# Side-chain swaps in a minibinder against ArsR

The target is the regulatory protein ArsR from the Terrabacteria group, possibly a single domain of it. Its binding site is almost entirely helical, with aromatic and aliphatic side chains lying among charged ones, many of them acidic.

Target sequence: MQLTLSTISEPNRFNIIELLKQGPRSVSDLVELLNIGQPQVSRHLRILNEAGLVKVRKNAQQRIYSLEARPFQELDEWLDSFSRLWEERLDNFEDYMSDLNGKES

Starting minibinder, 76 residues: SKEFVLKLVKDQPELYSMAKKIYSIVEKVEAGEATIEDLMELIATAKSHHEIAKKSTLEAKIALFIAMQAANEVFQ

Folding the sequences together gives this model.
């Protein structure tokens, strides 16, 4: 789960994911839309593919990339599991700051 | 990563405004300019952001997680 989050937090990989949410795309489509070189796009796609976030299909002489849905569903569930932790931590910080601010003069 | 968080919630004006405020206060802390009142506002804003984002899209939940990490480091 944290691997997925760290992988998509890189700006170019995030933009690739956003473009692939619109539908499958070739490497050349992504190069044109992202304004970065093909070696960089290919590298990012390899990283995404190795992390299981995208899949590739050969269509004629092109490689067509599309999203894998399952890792993002798992990320969503993982993030939901932290909801109670954040509530508790924020309440603790609020109590601490209230104690500091409540000093009598 | 502020830019990344703001991009994630750009279509959710309330969350966008709250994220901007969170990072504005974090920046004051990094500059050594934050007051106790600023830190209390950070906590209140983070609580409000959390309540809205947890019932929202995956993008909002990712933005919340990252913003909360930044806020949490203020209190380390």
């Amino acid at each position: 789960m944290q691997l997925t989050l760290s992988t998509i937090s890189e700006p170019n990989r995030f933009n690739i994911i956003e473009l692939l949410k619109q539908g499958p795309r070739s490497v050349s489509d992504l190069v044109e839309l992202l304004n970065i070189g093909q070696p960089q796009v290919s590298r990012h796609l390899r990283i995404l593919n190795e992390a299981g976030l995208v899949k590739v299909r050969k269509n004629a002489q092109q490689r067509i990339y599309s999203l894998e849905a399952r890792p993002f569903q798992e990320l969503d569930e993982w993030l939901d599991s932290f909801s109670r932790l954040w509530e508790e931590r924020l309440d603790n910080f609020e109590d601490y700051m209230s104690d500091l601010n409540g000093k009598e003069s | 990563s502020k830019e990344f968080v703001l991009k994630l919630v750009k279509d959710q004006p309330e969350l966008y405004s709250m994220a901007k405020k969170i990072y504005s206060i974090v920046e004051k802390v990094e500059a050594g300019e934050a007051t106790i009142e600023d830190l209390m506002e950070l906590i209140a804003t983070a609580k409000s952001h959390h309540e809205i984002a947890k019932k929202s899209t995956l993008e909002a939940k990712i933005a919340l997680f990252i913003a909360m990490q930044a806020a949490n480091e203020v209190f380390q």

All structures and binding effects here are computed rather than measured, so they may be mistaken. Each mutant is built from and compared with the baseline, the best design so far.

## 1. L58->W and E59->Q

If the mutant with L58->W and E59->Q were made, would it lose grip on the target?

Result: Yes, its predicted grip loosens. On binder helix 4, L58 rests against target F72, L75 and D76, whereas tryptophan meets I8, I17 and F72. Q59 replaces a repulsion from target E18 with a hydrogen bond but gives up the salt bridge to K21. Binder F65 also loses target L5. Neither swap can be blamed alone.

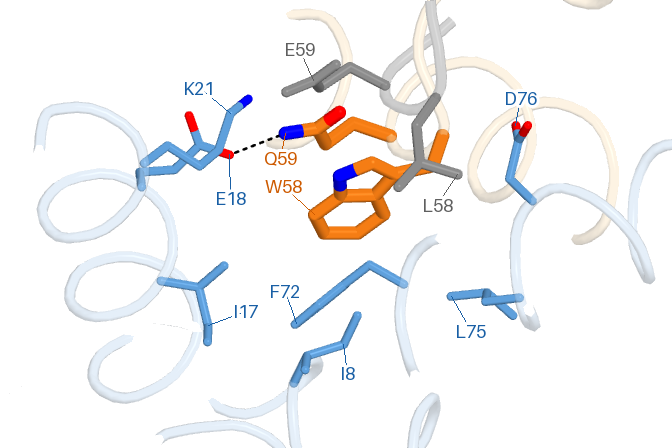
L58->W and E59->Q near target E18, K21 and F72, with old side chains gray, new ones orange and target residues blue. In every panel, a dashed line is a polar contact in that particular model; the text counts only contacts that most of the models share.

## 2. K61->R

If K61->R were made, would you expect a stronger or weaker binder?

Result: Much weaker, by prediction. K61, on helix 4, forms salt bridges with target D76 and D80 and lies against L79. Arginine keeps the charge but cannot be placed reliably, so its broader tip may fit poorly.

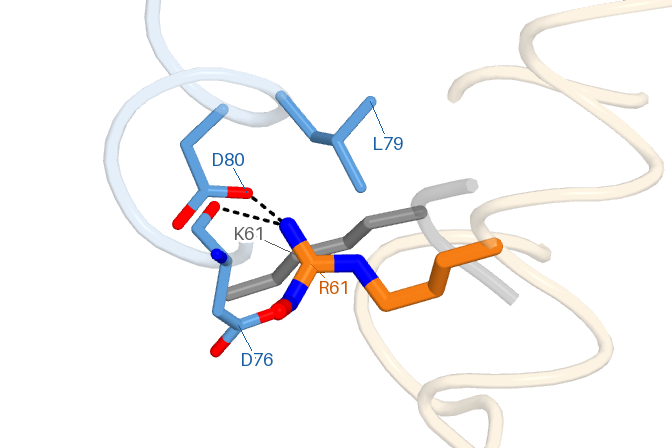
K61->R with target D76, L79 and D80.

## 3. F75->V

Could F75->V cost the binder some of its grip?

Result: Yes, the modelled grip loosens. Near the end of helix 4, F75 covers target F93 and M97. Valine's placement is uncertain, and it may be too short to reach them.

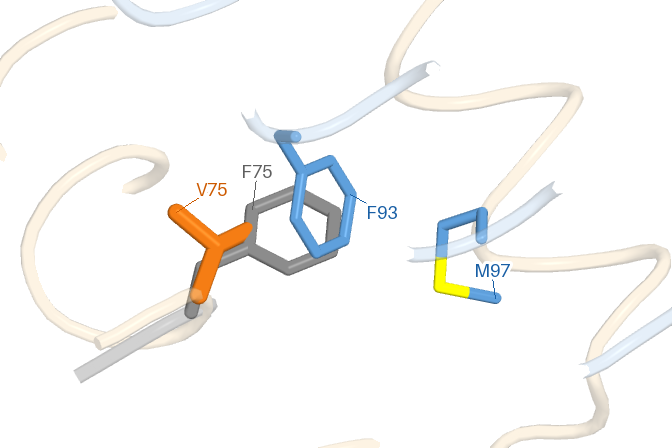
F75->V with target F93 and M97.

## 4. L58->F

Relative to the baseline, would L58->F be expected to raise or lower binding?

Result: Lower it, most likely. Leucine fits against target F72, L75 and D76, while phenylalanine has no dependable modelled position. Both are hydrophobic, which suggests that shape matters here.

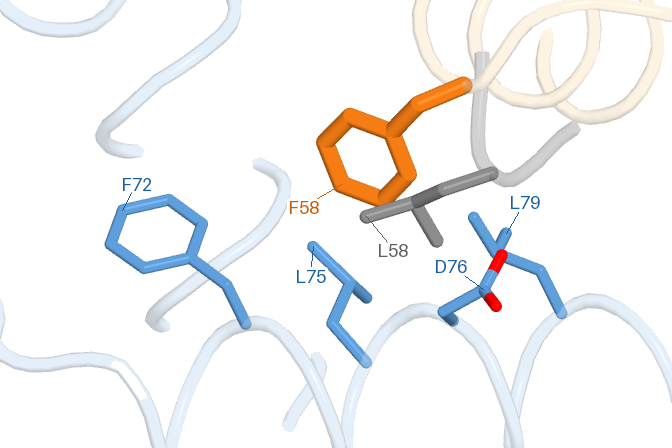
L58->F with target F72, L75, D76 and L79.

## 5. I43->V

Does I43->V leave the design binding better or worse than the baseline?

Result: Neither; predicted binding is about equal, and I43 stays. The shorter side chain on helix 3 keeps target F93 and E94 but loses M97. Binder H50 gains a hydrogen bond to target E87, possibly compensating.

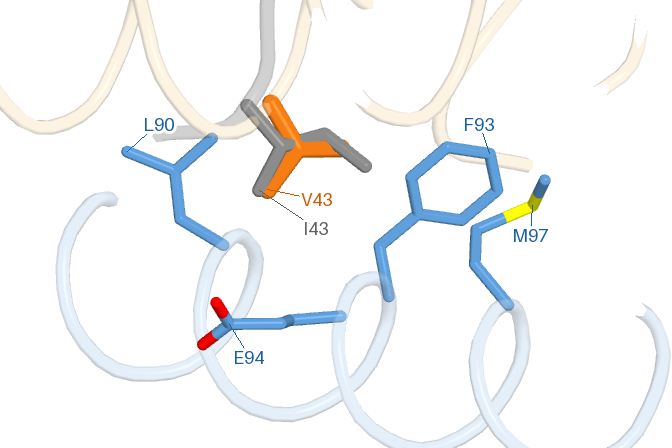
I43->V with target F93, E94 and M97.

## 6. K61->T and I62->L

What is the binding consequence of K61->T with I62->L?

Result: Greatly reduced predicted binding. Neither new side chain can be located with confidence. Short, neutral threonine cannot reproduce lysine's salt bridges to target D76 and D80, but replacing I62, which touches target L5 and L75, may also contribute.

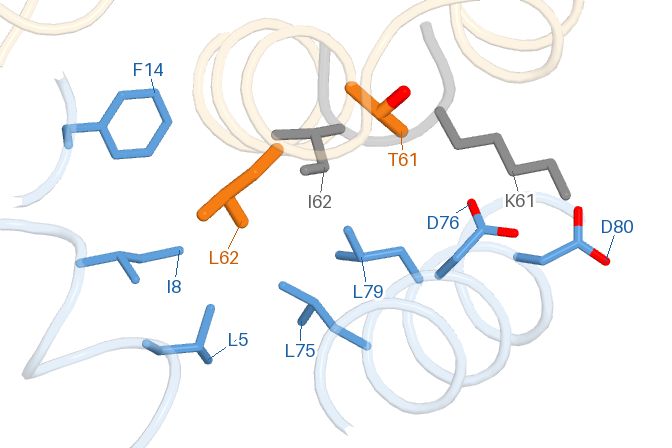
K61->T and I62->L with target L5, L75, D76 and D80.

## 7. L39->I

If the L39->I mutant were made, would it lose grip?

Result: No, its computed grip stays about the same, and L39 remains. On helix 3, isoleucine keeps target M97 and adds F93, while binder Q69 loses target W86. These changes may cancel out.

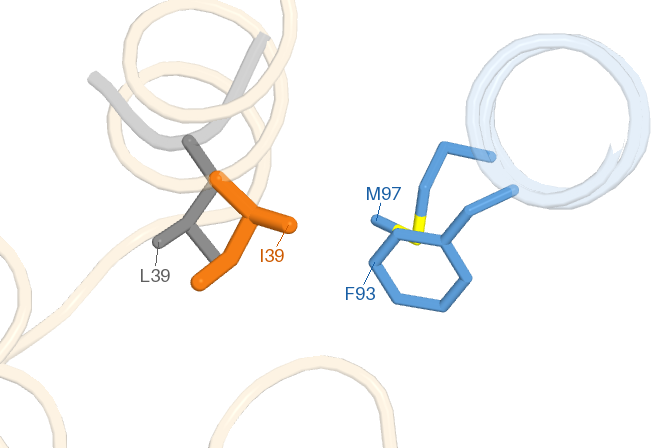
L39->I with target F93 and M97.

## 8. F75->L

Would you call the F75->L mutant a stronger or weaker binder?

Result: Stronger, by prediction, and it becomes the baseline. Leucine keeps target F93 but lets go of M97. The contacts alone do not explain the gain; perhaps leucine sits more comfortably than a rigid ring while reaching farther than valine.

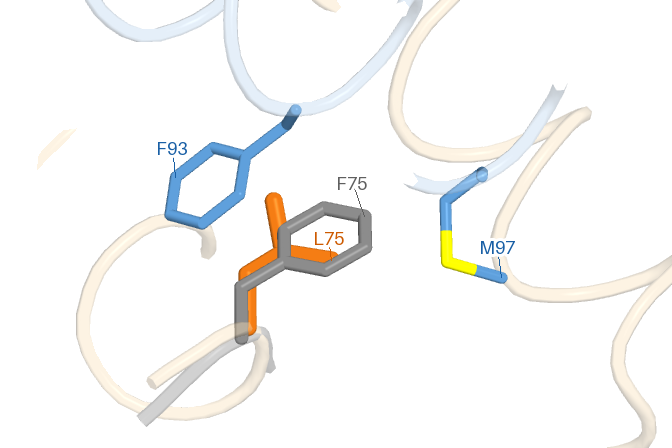
F75->L with target F93 and M97.

## 9. K7->R and I62->M

Could K7->R with I62->M cost the binder some grip?

Result: No, the predicted grip tightens, and both swaps are carried forward. On helix 1, R7 keeps target F14 and adds P11, losing lysine's hydrogen bond to N15. M62 keeps target L5 and L75 and also reaches I8 and L79, suggesting that its flexible chain fills this hydrophobic patch better. Binder F4, H50 and K61 gain packing against target I8, W86 and D80, respectively. The credit cannot be divided between the swaps.

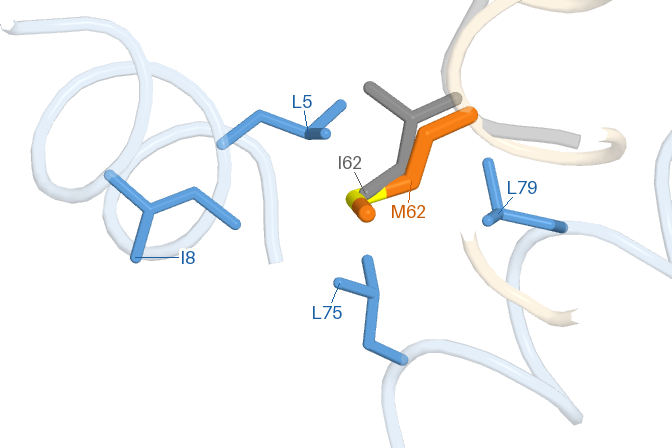
I62->M with target L5, I8, L75 and L79.

## 10. K61->H

Would K61->H be expected to raise or lower binding relative to the baseline?

Result: Lower it sharply, the prediction says. Histidine's position is unresolved. Shorter and mostly uncharged at neutral pH, it probably cannot replace lysine's pairing with target D76 and D80.

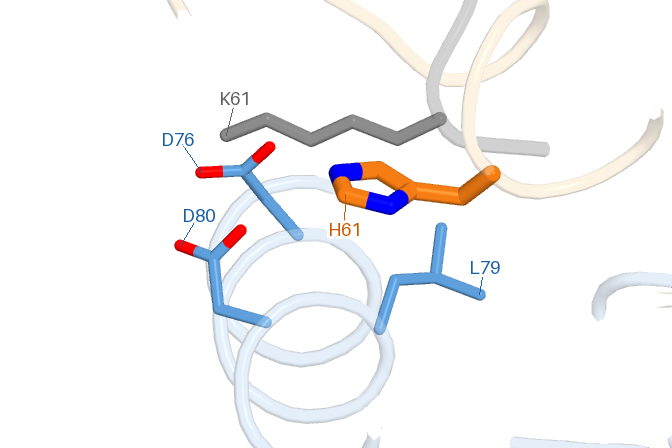
K61->H, laid onto the earlier design's pose, with target D76, L79 and D80.

## 11. L75->Y

Does binder L75->Y leave binding better or worse than the baseline?

Result: Far worse, as modelled. Leucine leans on target F93, whereas tyrosine finds no reliable placement. Its bulk, or the cost of burying its hydroxyl, may be responsible.

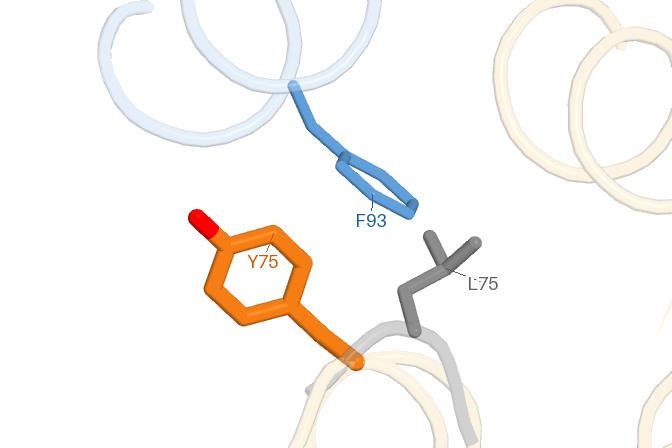
Binder L75->Y with target F93.

## 12. F4->M and F65->L

How would you summarise the effect of F4->M with F65->L?

Result: Greatly reduced predicted binding. F4, on helix 1, contacts target I8, S9 and F14. F65, on helix 4, nestles among target L5, W78, L79, F82 and W86. Both replacements have uncertain positions. Removing the rings may leave these surfaces poorly covered, though either swap could dominate.

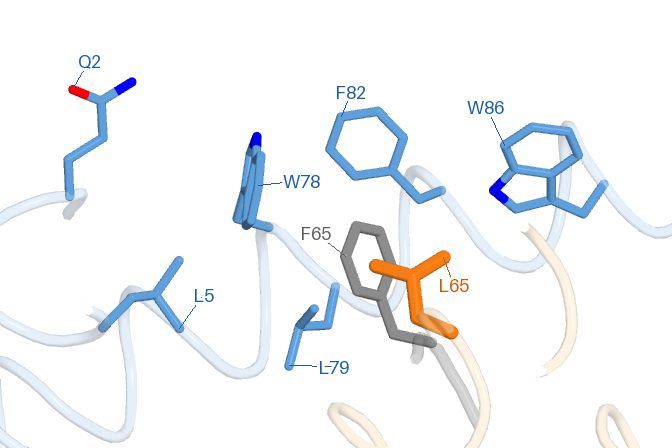
F65->L with target L5, W78, L79, F82 and W86.

## 13. L64->N

If L64->N were made, would the binder lose grip?

Result: No, its predicted grip tightens, and N64 joins the baseline. Leucine at this helix 4 position makes no consistent target contact, and asparagine only grazes target W86. Binder H50 gains a hydrogen bond to target E87, while binder M68 loses target L90. The benefit may be indirect, as these contacts do not clearly explain it.

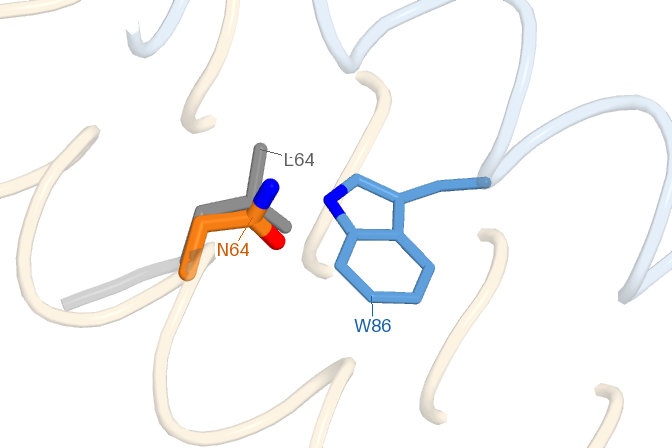
L64->N with target W86.

## 14. E51->D

Would E51->D give a stronger or weaker binder?

Result: Neither; predicted binding is comparable, so E51 stays. This helix 3 residue lies near the like charge of target E87. Aspartate is shorter but still negative, so the repulsion presumably persists.

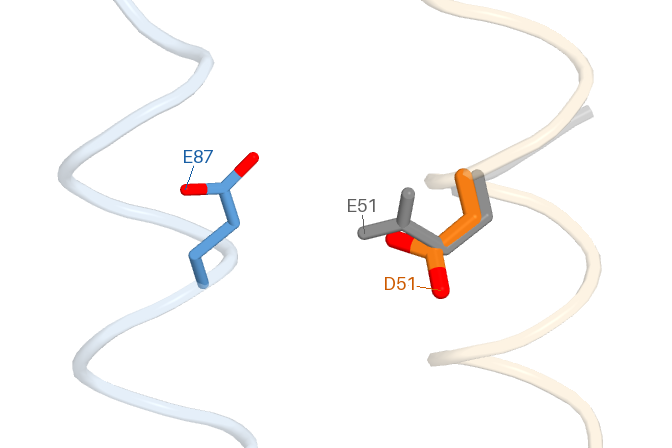
E51->D with target E87.

## 15. F65->M

Could F65->M cost the binder some of its hold?

Result: No, the computed hold is about as before, and F65 is retained. Methionine keeps target W78, L79, F82 and W86 but loses L5. Binder F4 and I66 pick up that target leucine, perhaps making up the difference.

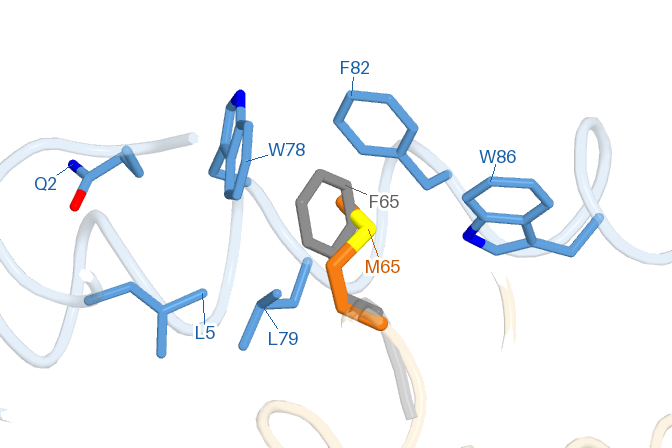
F65->M with target L5, W78, L79, F82 and W86.

## 16. I43->V

On the present baseline, would I43->V be expected to raise or lower binding?

Result: Neither; predicted binding is essentially unchanged, and I43 stays. Valine keeps target F93 and E94 and trades M97 for L90. Binder M40 loses target N101, and binder N72 loses a hydrogen bond to target R89, apparently at little net cost.

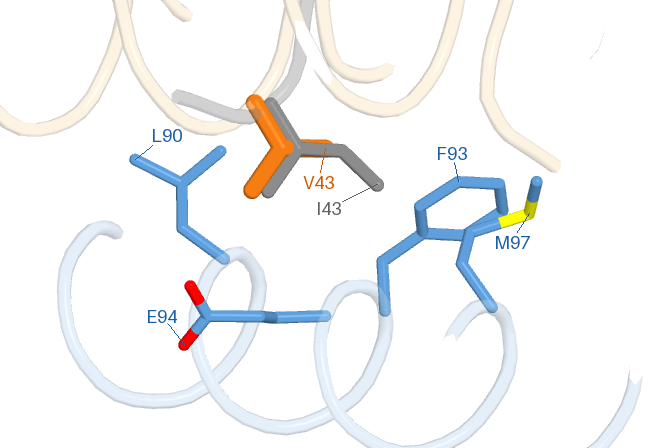
I43->V with target L90, F93, E94 and M97.

## 17. L58->H

Does L58->H leave binding better or worse than the baseline?

Result: Far worse, by prediction. Histidine keeps target F72 and D76 and adds a hydrogen bond to D76, but loses target L75. The bond from binder N72 to target R89 also disappears. A polar contact seems a poor exchange for leucine's hydrophobic fit.

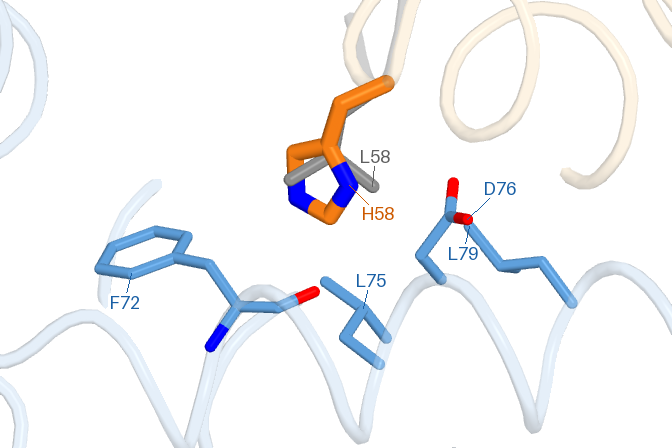
L58->H with target F72, L75, D76 and L79.

## What this target wants

The best design overall is mutant 13, which carries K7->R, I62->M, L64->N and F75->L and is predicted to bind far better than the start.

Its sequence: SKEFVLRLVKDQPELYSMAKKIYSIVEKVEAGEATIEDLMELIATAKSHHEIAKKSTLEAKMANFIAMQAANEVLQ

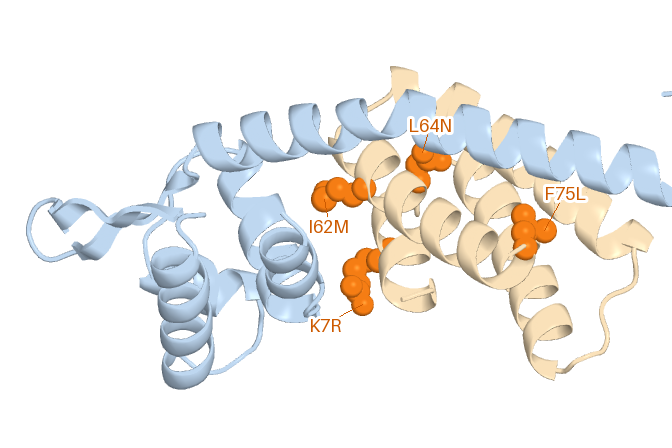
The final complex, with the target pale blue, the binder pale orange and side chains that differ from the start as orange spheres.

The predictions favor a closely fitted binder helix 4: leucine at 58, lysine at 61 to pair with target D76 and D80, phenylalanine or methionine at 65 among the target's aromatics, and leucine at 75 against target F93. They also favor asparagine at 64, and methionine at 62 together with arginine at 7.

On helix 1, F4, R7 and L8 cover target F14. Helix 3 adds salt bridges from K47 to target D91 and E94 and from K54 to target E87, though neither lysine is varied. Its positions 39, 43 and 51 tolerate the conservative swaps tried.

The predictions disfavor rings at binder position 58, arginine or histidine at 61, and valine or tyrosine at 75, as well as the pairs K61->T with I62->L and F4->M with F65->L. At the sensitive positions, matching charge or hydrophobicity appears insufficient without a suitable length and shape.